The starting design was a 73-residue minibinder directed against a bacterial xylose isomerase-like TIM barrel domain-containing protein. Its first strand paired with a target strand, extending the sheet, while its first helix lay against a neighbouring target helix. All structures and outcomes described here were computed, and none was measured.

Target sequence: MKGHPGYQCDTAEWAIAVCDAVGSEHLKILYDIYHQQIMQGDVIARIRQYRDYIGHYHTAGVPGRRELDDRQEINYPAVMRAIVESGYDGFVGHEFIPTWDDPLAALRHAIGVCDV

Starting binder sequence: GIQQFVLLFPDVRIEITADGDRLTVEVIPLTPDVSPEAAKRRTRRDRDALVAALDKRLSPEKSAEINKAVLAL

Structure prediction before any mutation:
């Protein structure tokens, strides 16, 4: 458990239940791929399952919320293909803490990795 | 942990992040001429409904923190 001890609201399922309770066509979850990997894994399966609830995505590398380089474990090309195949046509935000000397290069790299 | 929501409109995305004891609300323009003040007004009903739904699913202490942060927007 990466959230608070005894916390019942750390999962996508909890956020989806909140969306259902509100019932607004404008309210969606933000699917943070980094957070999903740490809390539950099964990232692609949850994208497919929850596609109608997802309104935005954030990327980052695991561990450490770093760049999307070869030191991190998530198969971002495969994840991005699943996002596209789910019918998603919105934006993807790159939300990592850069460690490269040139943080704009790290961002350009992430854009390239995710261009499927 | 972190729980994140968005309110989506063609011209603006409102990102709502609950991270531990902190709630933040951020207005992200998707077109050049978005007024943050108009976006706040336009989203008030949905934001109030979100707070109400969270009140039912969170402890009273956490619900009060979220309500205060949303009102400060």
């Amino acid at each position: 458990m990466k959230g608070h001890p005894g916390y019942q609201c750390d999962t996508a399922e909890w956020a989806i239940a909140v969306c259902d309770a509100v019932g607004s066509e404008h309210l969606k979850i933000l699917y943070d791929i980094y957070h999903q990997q740490i809390m539950q894994g099964d990232v692609i399966a949850r994208i497919r399952q929850y596609r109608d609830y997802i309104g935005h995505y954030h990327t980052a590398g695991v561990p450490g919320r770093r760049e999307l380089d070869d030191r991190q474990e998530i198969n971002y090309p495969a994840v991005m293909r699943a996002i596209v195949e789910s019918g998603y046509d919105g934006f993807v935000g790159h939300e990592f803490i850069p460690t490269w000397d040139d943080p704009l290069a790290a961002l350009r790299h992430a854009i390239g990795v995710c261009d499927v | 942990g972190i729980q994140q929501f968005v309110l989506l409109f063609p011209d603006v995305r409102i990102e709502i992040t609950a991270d531990g004891d902190r709630l933040t609300v951020e207005v992200i323009p998707l077109t050049p001429d978005v007024s943050p003040e108009a976006a706040k007004r336009r989203t008030r009903r949905d934001r109030d409904a979100l707070v109400a739904a969270l009140d039912k699913r969170l402890s009273p202490e956490k619900s009060a923190e979220i309500n205060k942060a949303v009102l400060a927007l």

Binder Gln4, Val6 and Leu8 formed backbone hydrogen bonds with target Leu30, Lys28 and His26, respectively. On one face of the sheet, binder Phe5, Leu7, Leu50 and Leu54 met a largely nonpolar target surface running from Trp14 to Leu27. On the other, binder Val6 and Arg13 reached target His56. Each trial made replacements in the best binder so far, termed the parent sequence, and was compared with it.

The first trial examined Phe5Leu, at a strand position whose ring contacted target Ala15, Val18, Cys19 and Leu27. Predicted binding was diminished. Leucine retained target Ala15 and Leu27 and reached Ile29, but lost Val18 and Cys19, and binder Leu30 parted from target Phe91. The smaller side chain probably underfilled the space between the target's helix and strand.

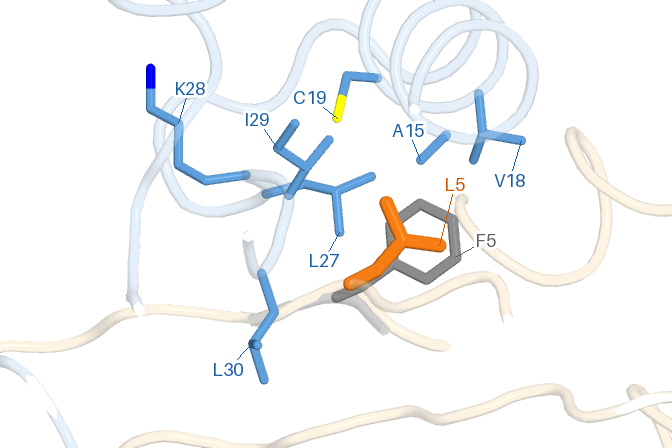
Phe5Leu near target Ala15, Val18, Cys19 and Leu27, with the old side chain in gray, the new one in orange and target residues in blue. The close-ups each come from a single predicted structure, whose polar contacts are dashed; the text follows the consensus of the predictions, so the two can differ.

Phe9Ile replaced the ring that rested against target His26 at the end of the first strand. This sequence was predicted to bind far more loosely. Isoleucine still touched His26, although binder Leu54 lost target Val18. Nonpolar contact alone was apparently insufficient, and the size or shape of the ring may have mattered.

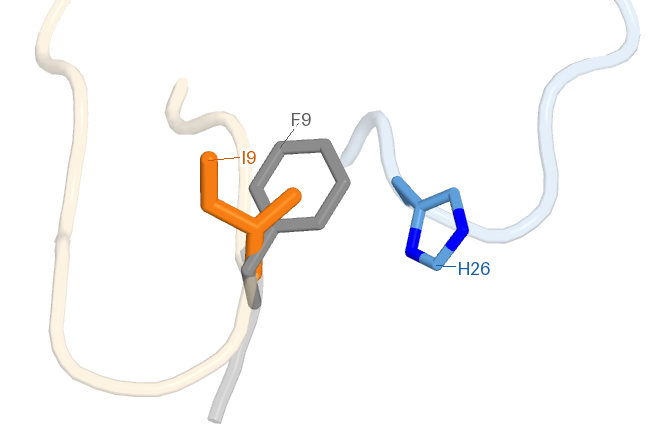
Phe9Ile beside target His26.

Phe9Gly removed the same side chain from beside target His26 altogether. It was strongly unfavorable for modelled binding. Glycine made no lasting contact, and a new one between binder Leu8 and target Lys28 did not compensate. Loss of the ring, together with a more flexible backbone, may have loosened this end of the strand.

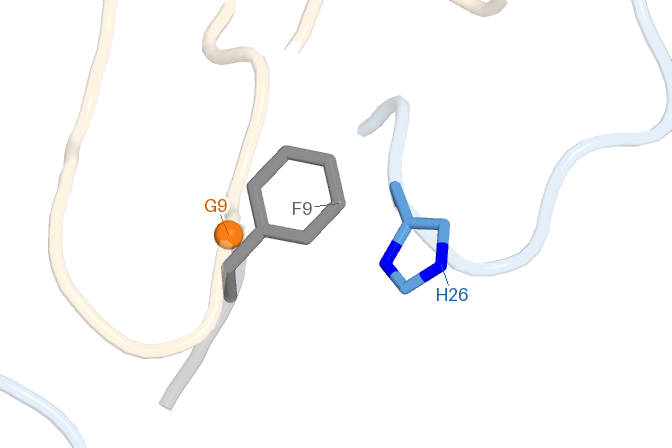
Phe9Gly beside target His26.

Phe5Met/Val6Arg altered both faces of the strand: Phe5 lay against the target helix, and Val6 contacted target Lys28, Leu30, Gly55 and His56. Predicted binding worsened greatly, and the binder could not be placed reliably. Losing the ring or putting a long cation near target Lys28 could each have been harmful, but their effects were not separated.

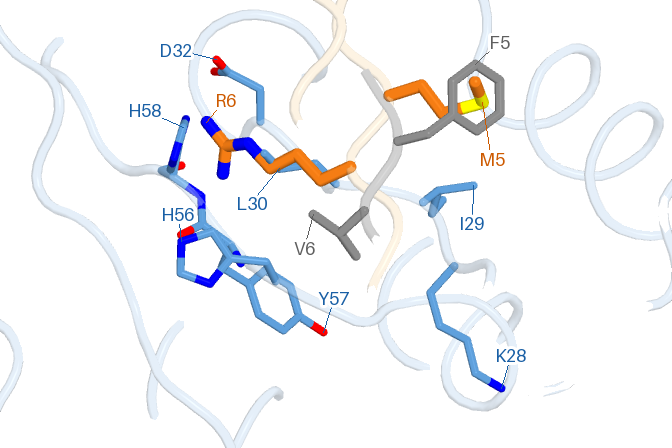
Phe5Met/Val6Arg, superposed on the parent's pose, near target Lys28, Leu30, Asp32 and His56.

Val6Ile/Leu50Gln enlarged the valine beside target Lys28 and Leu30 and replaced a helix leucine that touched target Leu27. The binder showed a large loss in computed affinity, and its position on the target was uncertain. Crowding at the strand or a polar amide in a nonpolar site might have been responsible, though neither replacement was tested alone.

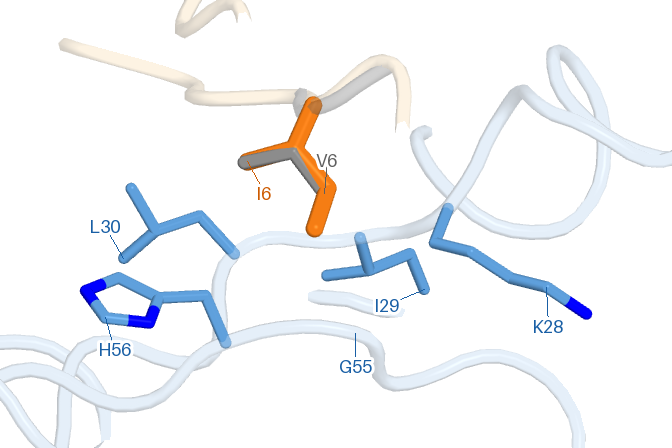
Val6Ile near target Lys28, Leu30, Gly55 and His56.

The binder was next changed by Arg13Phe, on the second strand, where arginine lay against target His56 and hydrogen-bonded to it. Essentially no net effect on binding was predicted, and the parent was retained. Phenylalanine contacted target His56 and Phe91, while binder Glu15 gained a hydrogen bond to target His58. These additions plausibly offset the lost bond.

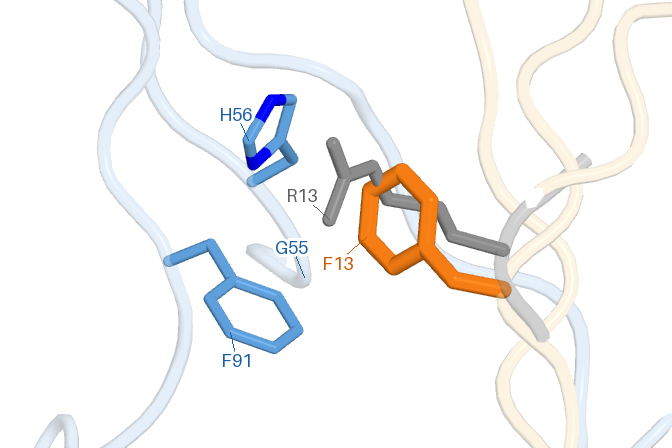
Arg13Phe near target Gly55, His56 and Phe91.

The following trial examined Leu50Met, at the helix position touching target Leu27. Binding was diminished in the prediction. Methionine kept that contact, but binder Arg13 lost its hydrogen bond to target His56. Branched leucine may have seated the helix better than a flexible, linear chain, although the local contacts did not show this.

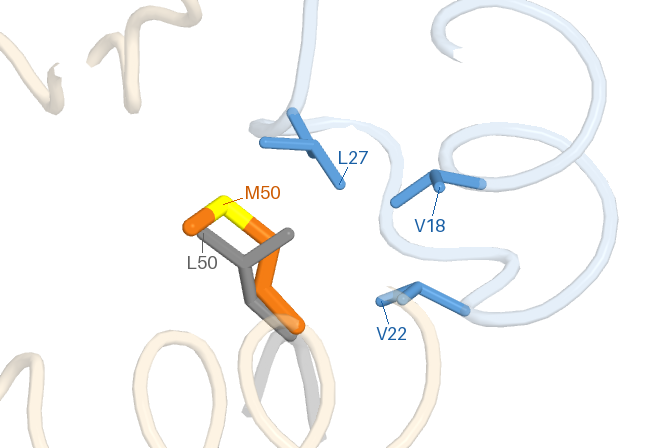
Leu50Met near target Val18, Val22 and Leu27.

Gln4Lys changed a strand residue that touched target Leu30 and paired with its backbone. The resulting sequence was predicted to bind more tightly and became the parent. Lysine preserved both interactions and added a salt bridge to target Asp32 and a hydrogen bond to target His58. Its long, positively charged side chain apparently gained more from these partners than it lost through proximity to the like charge of target Arg65.

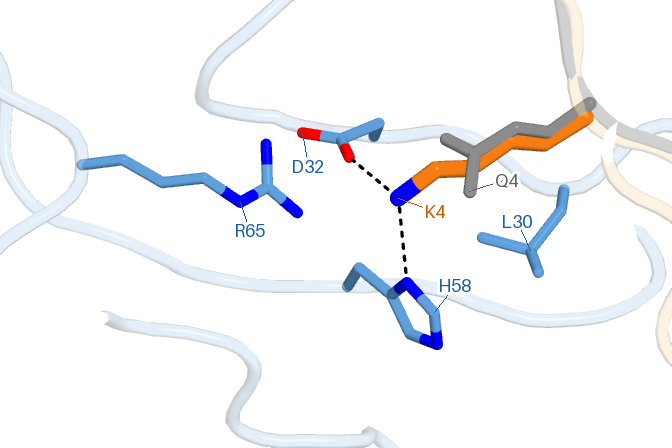
Gln4Lys near target Leu30, Asp32, His58 and Arg65.

Phe9His substituted a smaller, polar ring for the one against target His26. It was highly unfavorable for predicted binding. Histidine still touched His26, as binder Asp46 now did, but binder Leu7 no longer reached it. Binder Arg13 also lost its hydrogen bond to target His56, and binder Ile66 left target Trp14. Taken with isoleucine and glycine, this suggested a need for a large nonpolar ring, perhaps partly to support the binder's own fold.

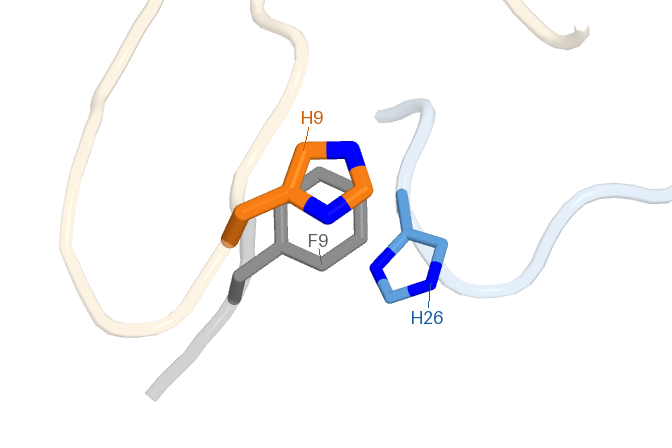
Phe9His beside target His26.

Leu54Lys introduced a charge where the first helix met target Val18. Modelled binding worsened sharply, and no dependable placement was obtained. The likely cause was the cost of burying a charged amine against a nonpolar surface with no acidic partner.

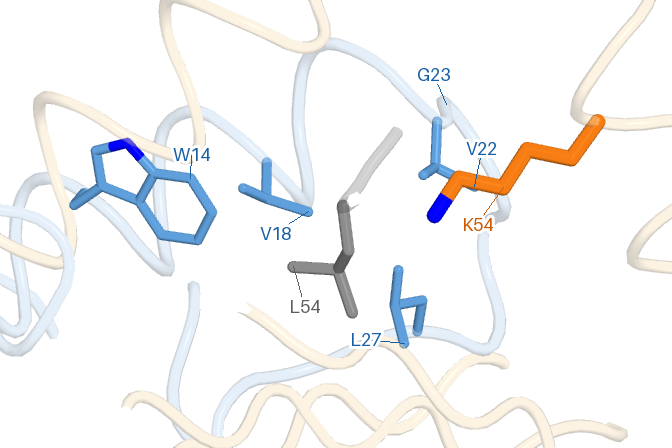
Leu54Lys, superposed on the parent's pose, near target Trp14, Val18, Val22 and Leu27.

Glu26Arg reversed the charge of a third-strand residue that had no consistent target contact. The variant showed approximate parity with the parent in predicted affinity and was not kept. Arginine formed a salt bridge with target Glu95, while binder Gln3 lost its side-on contact with target Cys9. A peripheral ion pair, probably exposed to water, appeared to add little.

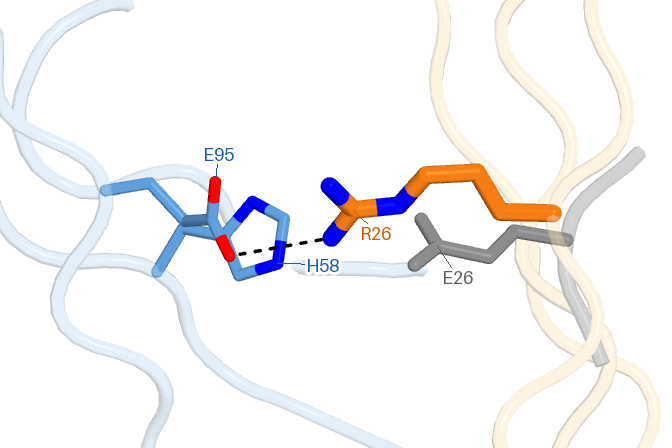
Glu26Arg near target His58 and Glu95.

The binder was then changed by Ala69Ser, at a second-helix position that did not steadily touch the target. No appreciable effect on computed binding followed, and the parent stood. Serine likewise made no persistent contact. The pose shifted, with binder Leu50 gaining target Val22 and binder Gln3 easing away from target Cys9, changes that may have balanced.

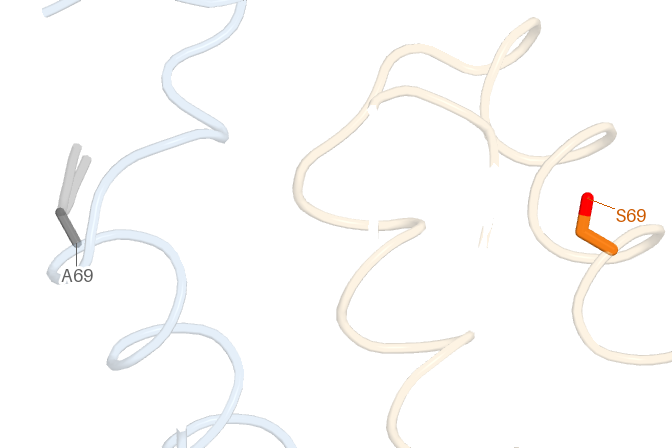
Ala69Ser, with the parent superposed on the variant's pose.

Leu58Thr/Val70Ala was examined next. In the parent, loop residue Leu58 no longer held a regular target contact, and Val70, on the second helix, touched target Trp14. Predicted binding was enhanced, and both replacements were carried forward. Thr58 stayed clear of the target, whereas Ala70 contacted target Glu13 as well as Trp14, and binder Leu73 reached target Ile16. The smaller alanine may have let the two helices approach more closely, but the gain could be assigned only to the pair.

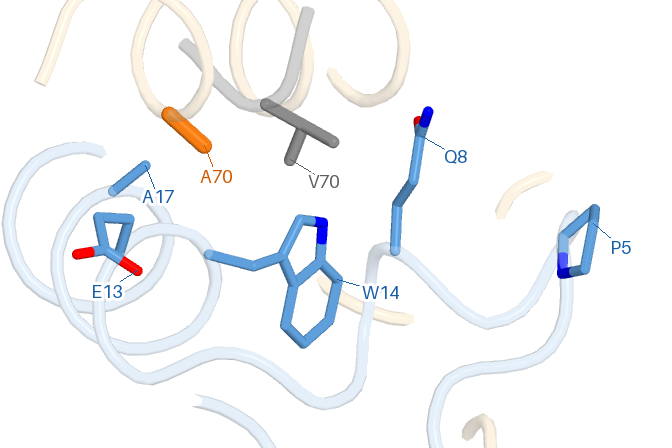
Val70Ala near target Glu13, Trp14 and Ala17.

Val12Phe enlarged a second-strand residue lacking any sustained target contact. This sequence was predicted to bind about as tightly as the parent and was not adopted. The ring found no target partner. Elsewhere, binder Leu50 gained target Val22 and binder Arg57 gained target Trp14 and Ala17, while binder Ile66 lost target Ala17 and Ala21 and binder Glu15 lost its hydrogen bond to target His56. Contacts thus seemed to be redistributed without net benefit.

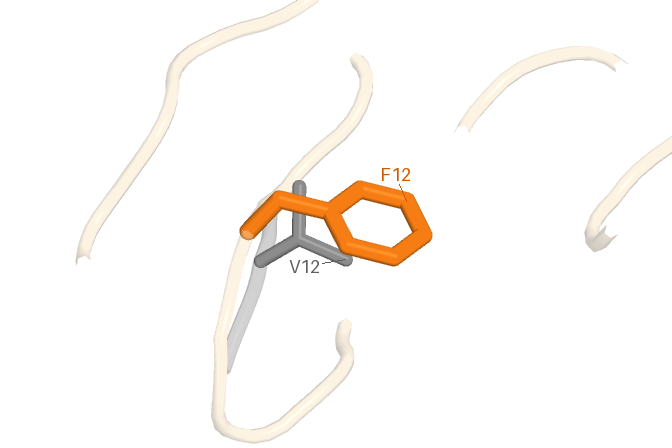
Val12Phe, with no target residue close enough to be drawn.

Glu26Arg/Thr31Val combined the earlier charge reversal with a loop replacement, both at positions without steady target contact. The pair was strongly unfavorable for computed binding. The binder adopted a different pose, in which neither new residue engaged the target, so their contacts offered no explanation. Glu26Arg alone had been neutral in an earlier parent, which pointed tentatively to Thr31Val or to the combination.

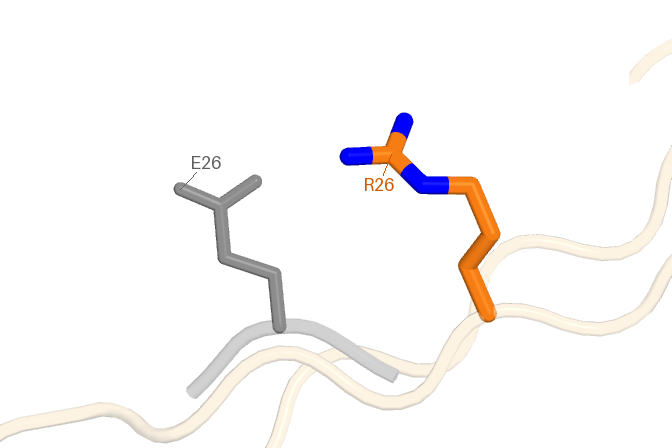
Glu26Arg, with the parent superposed on the variant's pose.

Leu7Phe placed a ring at the strand position that contacted target His26 and Leu27. Predicted binding worsened. The binder took up a different pose, with Phe7 against target Trp14, Ala15, Val18, Cys19, Leu27 and Ile29, largely the site that binder Phe5 had occupied. The added ring may have competed for that pocket and drawn the strand into a less favorable alignment.

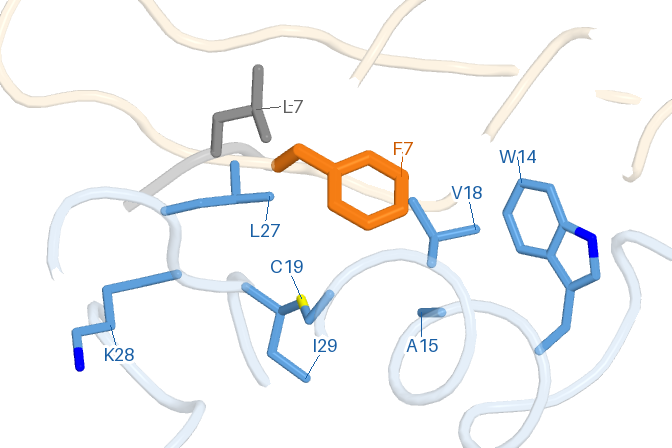
Leu7Phe near target Trp14, Ala15, Val18, Cys19, Leu27 and Ile29, with the parent superposed on the variant's pose.

Gln3Glu/Ala53Gly changed a glutamine that hydrogen-bonded to the backbone of target Cys9 and Asp10 and lay against Asp10 and Trp14, along with a helix alanine that grazed target Val18 and Val22. A large loss in affinity was predicted. The pose shifted, and neither new residue held the target. Binder Ile66 lost target Ala17 and Ala21, and binder Ala70 lost target Trp14. Glutamate lacks the amide hydrogen-bond donor and could have been repelled by Asp10, while glycine could have weakened the helix; either or both may have contributed.

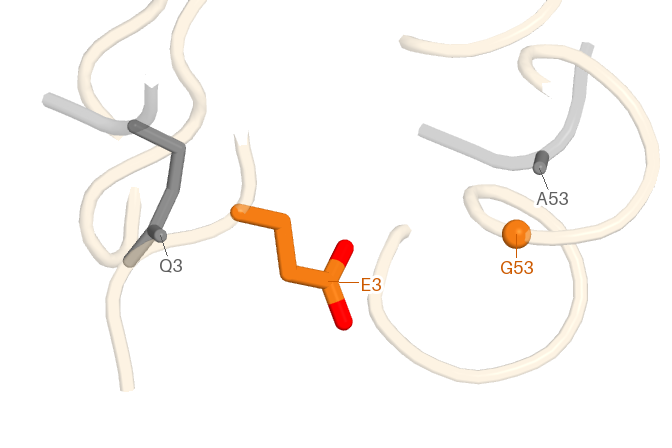
Gln3Glu/Ala53Gly, with the parent superposed on the variant's pose.

The binder was also changed by Arg13Lys, at the residue that lay against target His56 and hydrogen-bonded to it. Modelled binding was impaired. Lysine kept both interactions, so the contacts did not account for the loss. Because phenylalanine had been tolerated in an earlier parent, a flat group beside the histidine may have mattered more than positive charge.

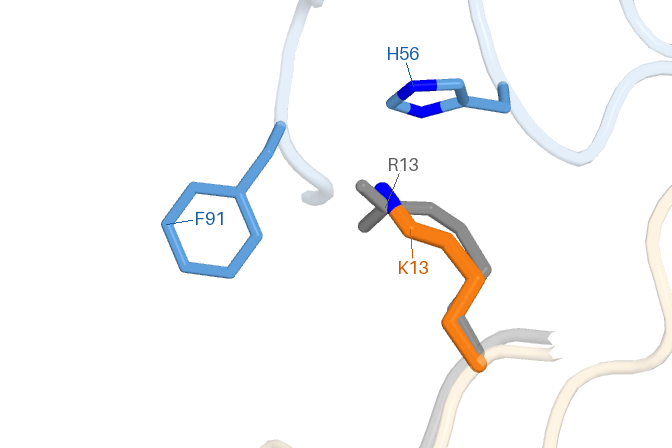
Arg13Lys near target His56 and Phe91.

The best design overall was Gln4Lys/Leu58Thr/Val70Ala. It was predicted to bind better than the starting design, and its interface was modelled with confidence.

Final binder sequence: GIQKFVLLFPDVRIEITADGDRLTVEVIPLTPDVSPEAAKRRTRRDRDALVAALDKRTSPEKSAEINKAALAL

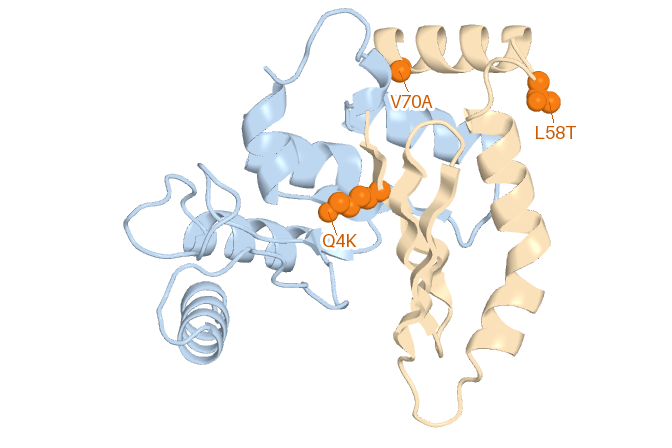
The final complex, with the target in pale blue, the binder in pale orange and the side chains that differ from the start as orange spheres.

For this target, the predictions favored a binder strand paired with target His26, Lys28 and Leu30 through binder positions 8, 6 and 4. They preferred phenylalanine at position 5, filling the pocket by target Val18 and Cys19, and at position 9, beside target His26, with leucine between them at position 7. Valine at position 6 and glutamine at position 3 were retained, although their replacements were tested only in pairs. The polar face favored lysine at position 4, within reach of target Asp32 and His58, and accepted arginine or phenylalanine at position 13, against target His56.

The nonpolar surface around target Trp14, Val18 and Leu27 suited leucine at binder positions 50 and 54. In the best model, binder Ile66, Ala70 and Leu73 further covered the target helix and Asn67 hydrogen-bonded to target Trp14, the small residue at position 70 having been favored together with Thr58. The predictions argued against shrinking either strand phenylalanine, adding a ring at position 7, or placing methionine at position 50 or lysine at position 13 or 54. Single replacements outside the interface brought no predicted gain, even when one created a salt bridge.